The target was a bacterial polymerase beta nucleotidyltransferase domain-containing protein.

Target sequence: MSSDHFDIAGIEKQYTKKILALFKNMPAGTSLILFGSRAKGNYREGSDIDLAIKGSGVTLDQRTQWLAEYENLFLPWKLDLVIYELTESQNLKEHIDRVGKQLLRW

Starting minibinder, 76 residues: SEIARLVRELAPLIHEVVDLLKEEATPRGKALVREYRRIMRSGSYTEAELRRLHEQIREYVARQRAVLAARRAARQ

All structures and binding outcomes described here were predicted by computer, and none was measured.

## Round 1: L21A/K22R

With L21A/K22R in the binder's first helix, predicted binding deteriorated relative to the starting design, the first incumbent. L21 had rested against the target's F74, which alanine scarcely reached. Arginine, like the lysine before it, held a positive charge beside the target's K18. Lost hydrophobic packing was a plausible cause, though the substitutions were not tested separately.

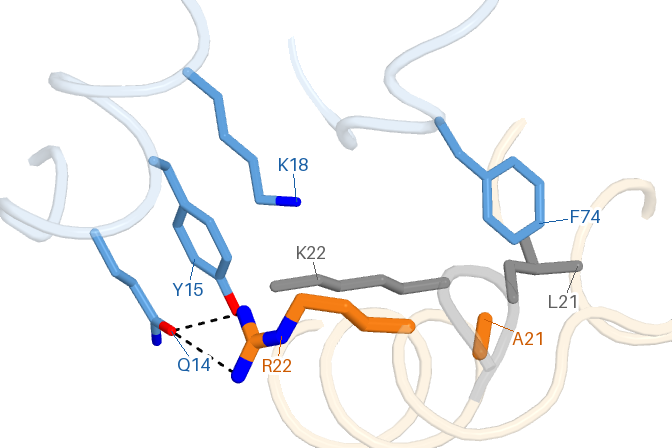
L21A/K22R near the target's Y15, K18 and F74, with old side chains in gray, new ones in orange and target residues in blue. Throughout, dashed lines are the polar contacts of just the one model drawn; the text counts only contacts that most of the models share.

## Round 2: M40Y

Once M40Y was made in the second helix, the modelled interaction was severely undermined, and no reliable bound structure emerged. M40 had formed a backbone hydrogen bond with the target's R44. That bond did not require methionine, so the rigid tyrosine ring may simply have been too bulky beside this target loop.

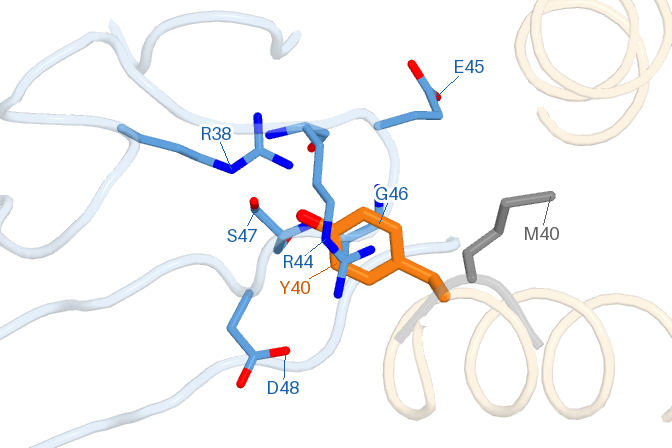
M40Y laid onto the earlier design's pose, near the target's R44, E45, G46 and D48.

## Round 3: D19L/R37F

The D19L/R37F variant was predicted to be a far worse binder than the incumbent and could not be placed on the target with confidence. In the first helix, D19 had hydrogen-bonded to the target's Y15. In the second, R37 had formed a salt bridge with the target's E71, hydrogen-bonded to the backbone of L75 and lain against P76 and W77. Neither hydrophobic replacement could supply those polar bonds, and either might have contributed to the loss.

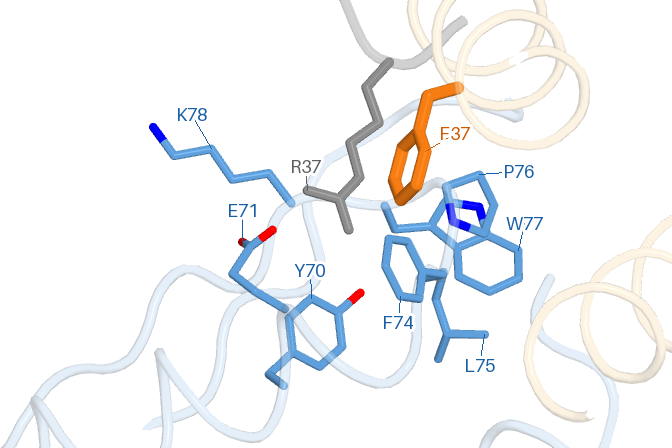
R37F near the target's E71, L75, P76 and W77.

## Round 4: K22L

K22L stabilized the computed complex, and the variant became the incumbent. Leucine kept the contact with the target's K18, shed the like charge and reached L73 and F74. Nearby, the binder's V18 exchanged contact with the target's P76 for F74, and its H15 settled against the target's E12. Relief of charge repulsion probably explained the gain, perhaps helped by the new packing.

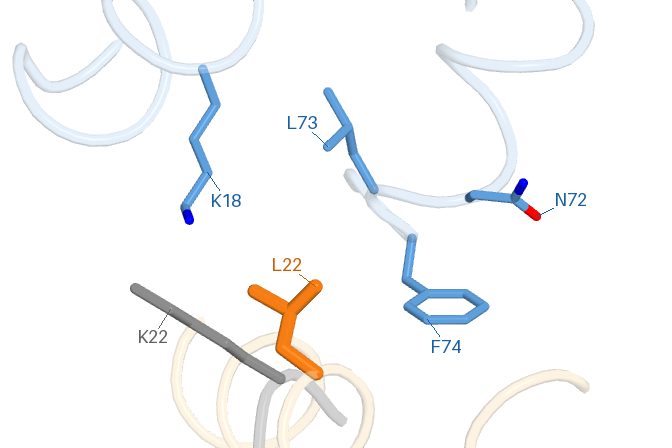
K22L near the target's K18, L73 and F74.

## Round 5: H15W/R37V

H15W/R37V was predicted to leave the binder much less able to bind, with no dependable pose. H15, in the first helix, had hydrogen-bonded to the target's E12 and touched its Y15. Tryptophan demanded more room there, while valine lacked the length and charge for R37's bonds to the target's E71, L75 and W77. This round could not separate the two effects.

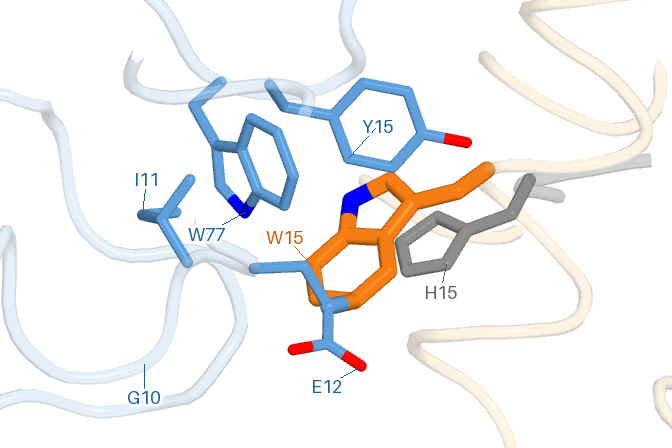
H15W near the target's E12, Y15 and W77.

## Round 6: V18I

With V18I, predicted binding deteriorated sharply. The binder's V18, in the first helix, had nestled against the target's Y15, F74 and L75. Isoleucine kept F74 and L75 but traded Y15 for P76. So modest an exchange did not readily explain the large loss, although a snug site might have had no room for an extra carbon.

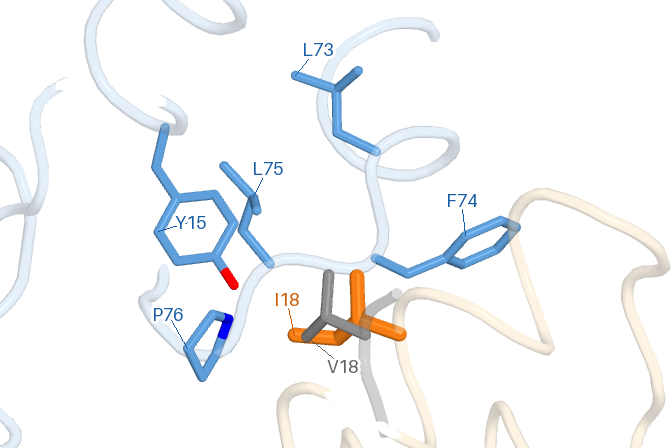
V18I near the target's Y15, F74, L75 and P76.

## Round 7: K30M

After K30M, the modelled interaction was essentially preserved, and the incumbent was retained. Lysine and methionine both reached from the second helix to the target's F74. The contact apparently relied on the flexible, nonpolar stretch they share, with little need for lysine's charge.

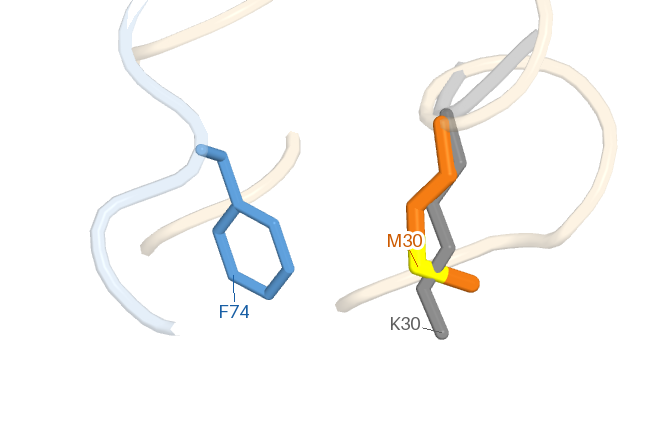
K30M beside the target's F74.

## Round 8: V33L

The V33L variant was a worse predicted binder than the incumbent. From the second helix, V33 had only grazed the target's F74, L75 and P76, whereas leucine pressed against F74 and P76. Meanwhile, the binder's H15 lost its hydrogen bond and packing with the target's E12. The larger side chain may have nudged the partners out of alignment, offsetting the closer local contact.

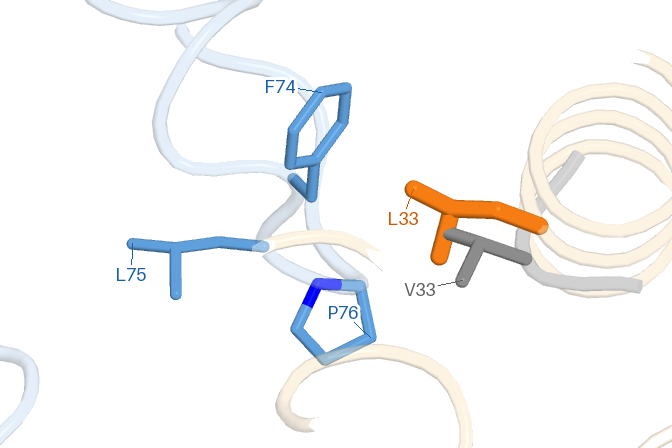
V33L near the target's F74, L75 and P76.

## Round 9: Y36G

Y36G strongly destabilized the computed complex, leaving its arrangement uncertain. The binder's Y36 had lain against the target's P76, a pairing of aromatic ring and proline that is often favorable. Glycine removed that surface and, being a poor helix former, may also have loosened the second helix.

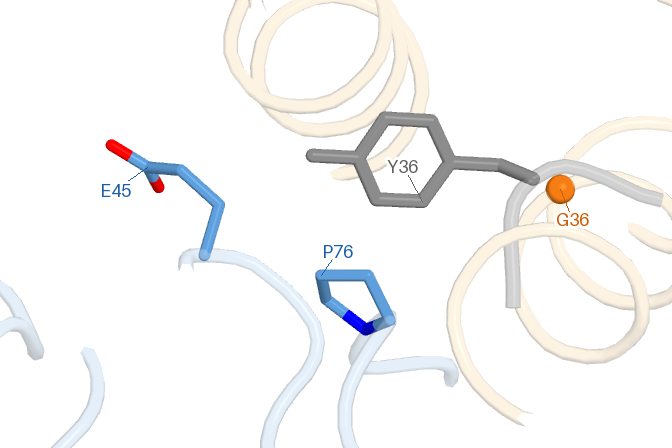
Y36G near the target's E45 and P76.

## Round 10: L22F

L22F was expected to leave the binder about as able to bind as before, and it was not kept. Phenylalanine stayed against the target's K18 but touched Y15 and L75 in place of L73 and F74. The binder's V18 also lost contact with the target's F74. Position 22 seemed able to use either hydrophobic surface, with the positive charge absent in both cases.

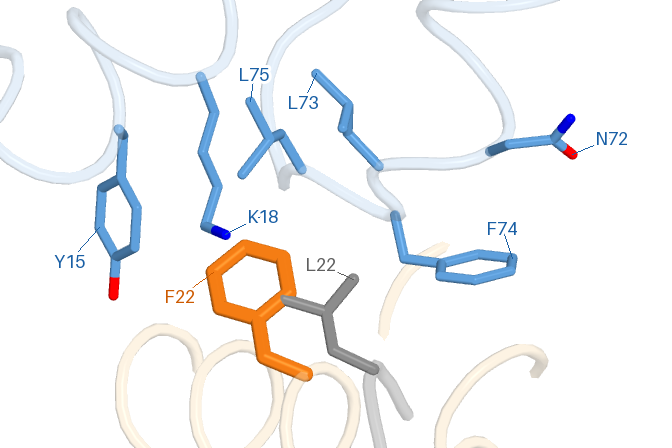
L22F near the target's Y15, K18, L73, F74 and L75.

## Round 11: A11K

With A11K, predicted binding improved, giving a new incumbent that also carried K22L. Alanine, in the first helix, had hardly reached the target's E45. Lysine lay against that residue, formed salt bridges with both E12 and E45, and hydrogen-bonded to the backbone of the target's G10. A long, positive side chain evidently suited the space between these acidic loops.

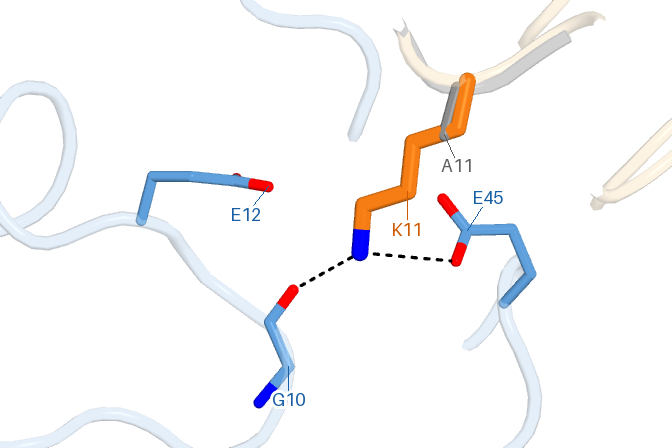
A11K near the target's G10, E12 and E45.

## Round 12: H15P/R37Y

Once H15P/R37Y was made, the modelled interaction was badly undermined, and no credible pose was found. The binder's H15 had been touching the target's E12 and Y15, and proline risked kinking the first helix at that point. Tyrosine could not reproduce R37's salt bridge with the target's E71. Either substitution might have been enough.

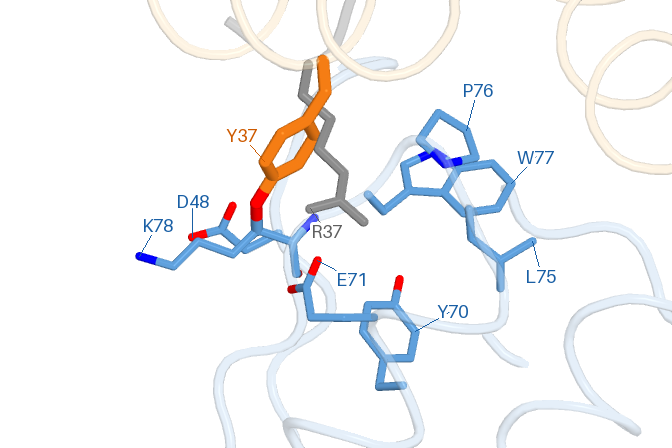
R37Y near the target's E71, L75, P76 and W77.

## Round 13: K30F

The K30F variant was predicted to be a worse binder than the incumbent. Phenylalanine met the target's F74, just as lysine had, so the contacts offered no explanation. Since methionine had been tolerated, the position may have preferred a slender, flexible chain to a rigid ring.

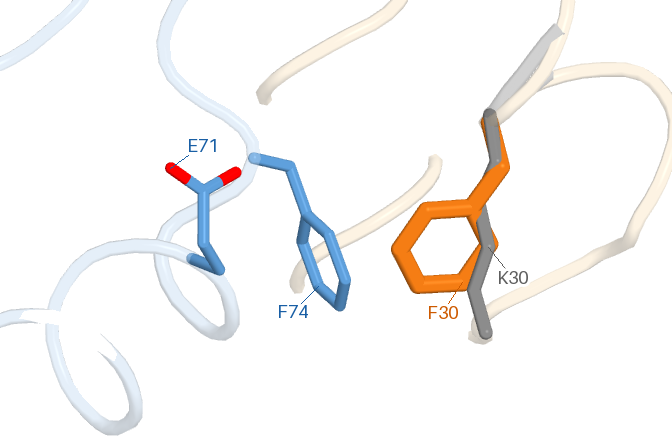
K30F near the target's E71 and F74.

## Round 14: R37V

R37V alone greatly destabilized the predicted complex, and no trustworthy pose remained. Valine could neither pair with the target's E71 nor offer a side-chain hydrogen bond to the L75 backbone, and it had little surface for P76 and W77. This isolated R37 as an anchor. Its loss could have accounted for rounds 3, 5 and 12, which therefore said little about the accompanying substitutions.

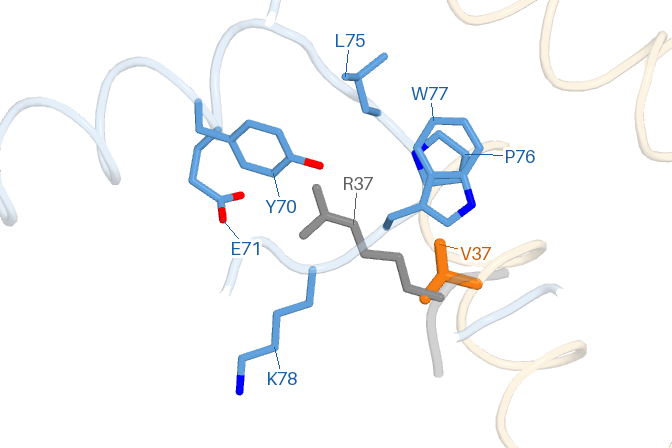
R37V near the target's E71, L75, P76 and W77.

## Round 15: L21M/L22Q

L21M/L22Q left the binder about as able to bind in the model, and the incumbent stood. Methionine maintained the contact with the target's F74. Glutamine stayed against the target's K18 and replaced leucine's packing on L73 and F74 with a hydrogen bond to the L73 backbone. Elsewhere, the binder's V18 and M40 gained contact with the target's P76 and E45, respectively, while its V7 left E45 and its K30 left F74. Barring compensation by these changes, position 22 did not seem to require a hydrophobic residue.

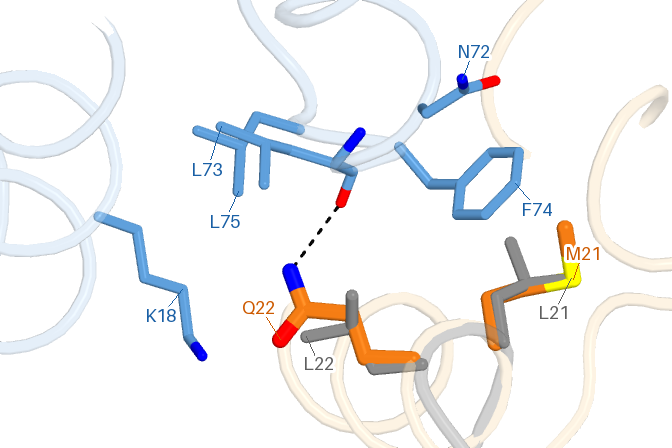
L21M/L22Q near the target's K18, L73 and F74.

## Round 16: H15L/M40L

With H15L/M40L, predicted binding improved, and both substitutions joined K22L and A11K in the incumbent. Leucine at binder position 15 gave up histidine's contact with the target's E12, kept Y15 and reached P76 and W77. L40 preserved the backbone hydrogen bond to the target's R44. The new hydrophobic packing offered a plausible explanation, but neither substitution was tested alone, so the credit belonged to the pair.

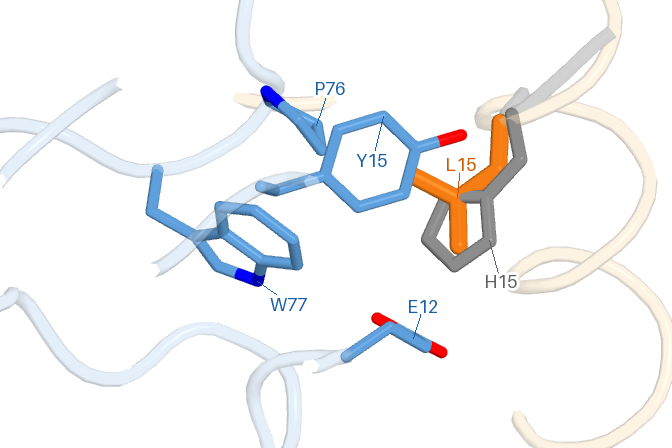
H15L near the target's E12, Y15, P76 and W77.

## Round 17: Y36F

Once Y36F was made, the computed interaction was weakened. Phenylalanine still lay against the target's P76, and tyrosine had shown no hydrogen bond to the target, so the contacts left the loss unexplained. The hydroxyl may have suited the polar surroundings or helped to orient the ring.

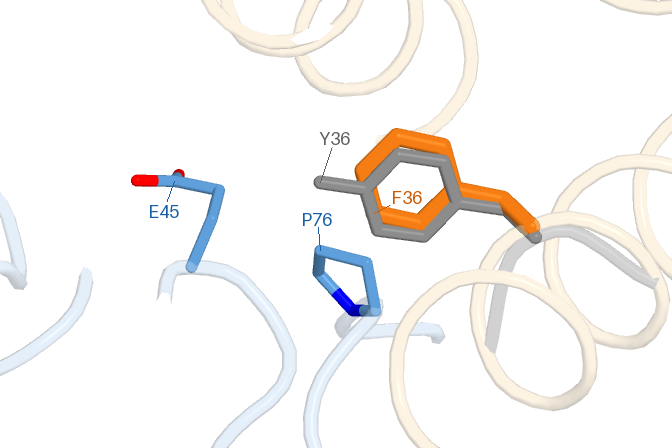
Y36F near the target's E45 and P76.

## Round 18: D19E/L22I

The D19E/L22I variant was predicted to be about as good a binder as the incumbent and was not adopted. Glutamate retained the hydrogen bond to the target's Y15, while isoleucine only brushed K18, L73 and F74. Unless glutamate made up for the looser fit, this suggested that removing the positive charge at position 22 had mattered more than close packing.

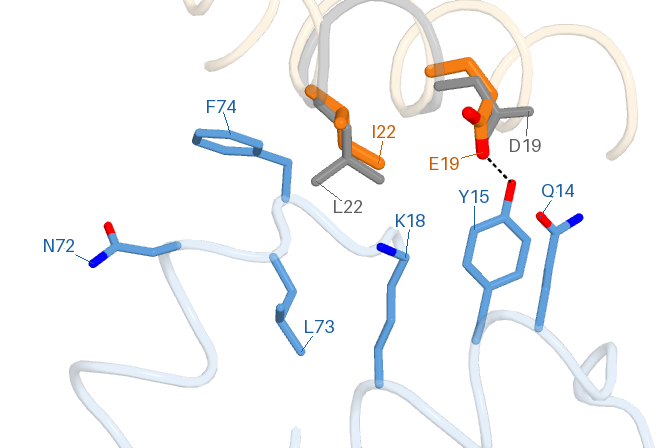
D19E/L22I near the target's Y15, K18, L73 and F74.

## What the predictions favored

The best design was the round 16 incumbent, A11K/H15L/K22L/M40L, which had a confidently modelled interface and was predicted to bind far better than the starting design.

Final sequence: SEIARLVRELKPLILEVVDLLLEEATPRGKALVREYRRILRSGSYTEAELRRLHEQIREYVARQRAVLAARRAARQ

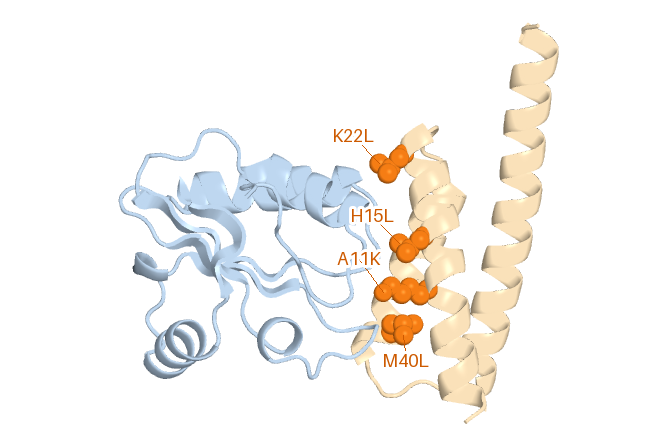
The whole final complex, with the target in pale blue, the binder in pale orange and side chains that differ from the start as orange spheres.

The predictions favored a closely fitted nonpolar surface against the target's Y15 and its loop from F74 to W77. The binder supplied this through I14, L15, V18, L21 and Y36. Size mattered: valine was preferred to isoleucine at position 18 and to leucine at 33, and a flexible chain was preferred to phenylalanine at 30. Position 36 did best with tyrosine, hydroxyl included. Beside the target's R44, position 40 accepted methionine or leucine but not tyrosine.

Around this surface, the predictions favored charges that complemented the target's own. R37 paired with the target's E71, and every variant lacking it fared far worse. K11 engaged the target's E12 and E45, while R41, never varied, paired with D48. Either acidic side chain at binder position 19 could hydrogen-bond to the target's Y15. Position 22 accepted several uncharged residues, provided they kept positive charge away from the target's K18. The main things to avoid were that like-charge pairing, extra bulk at the closely fitted positions, and the loss of Y36 or R37.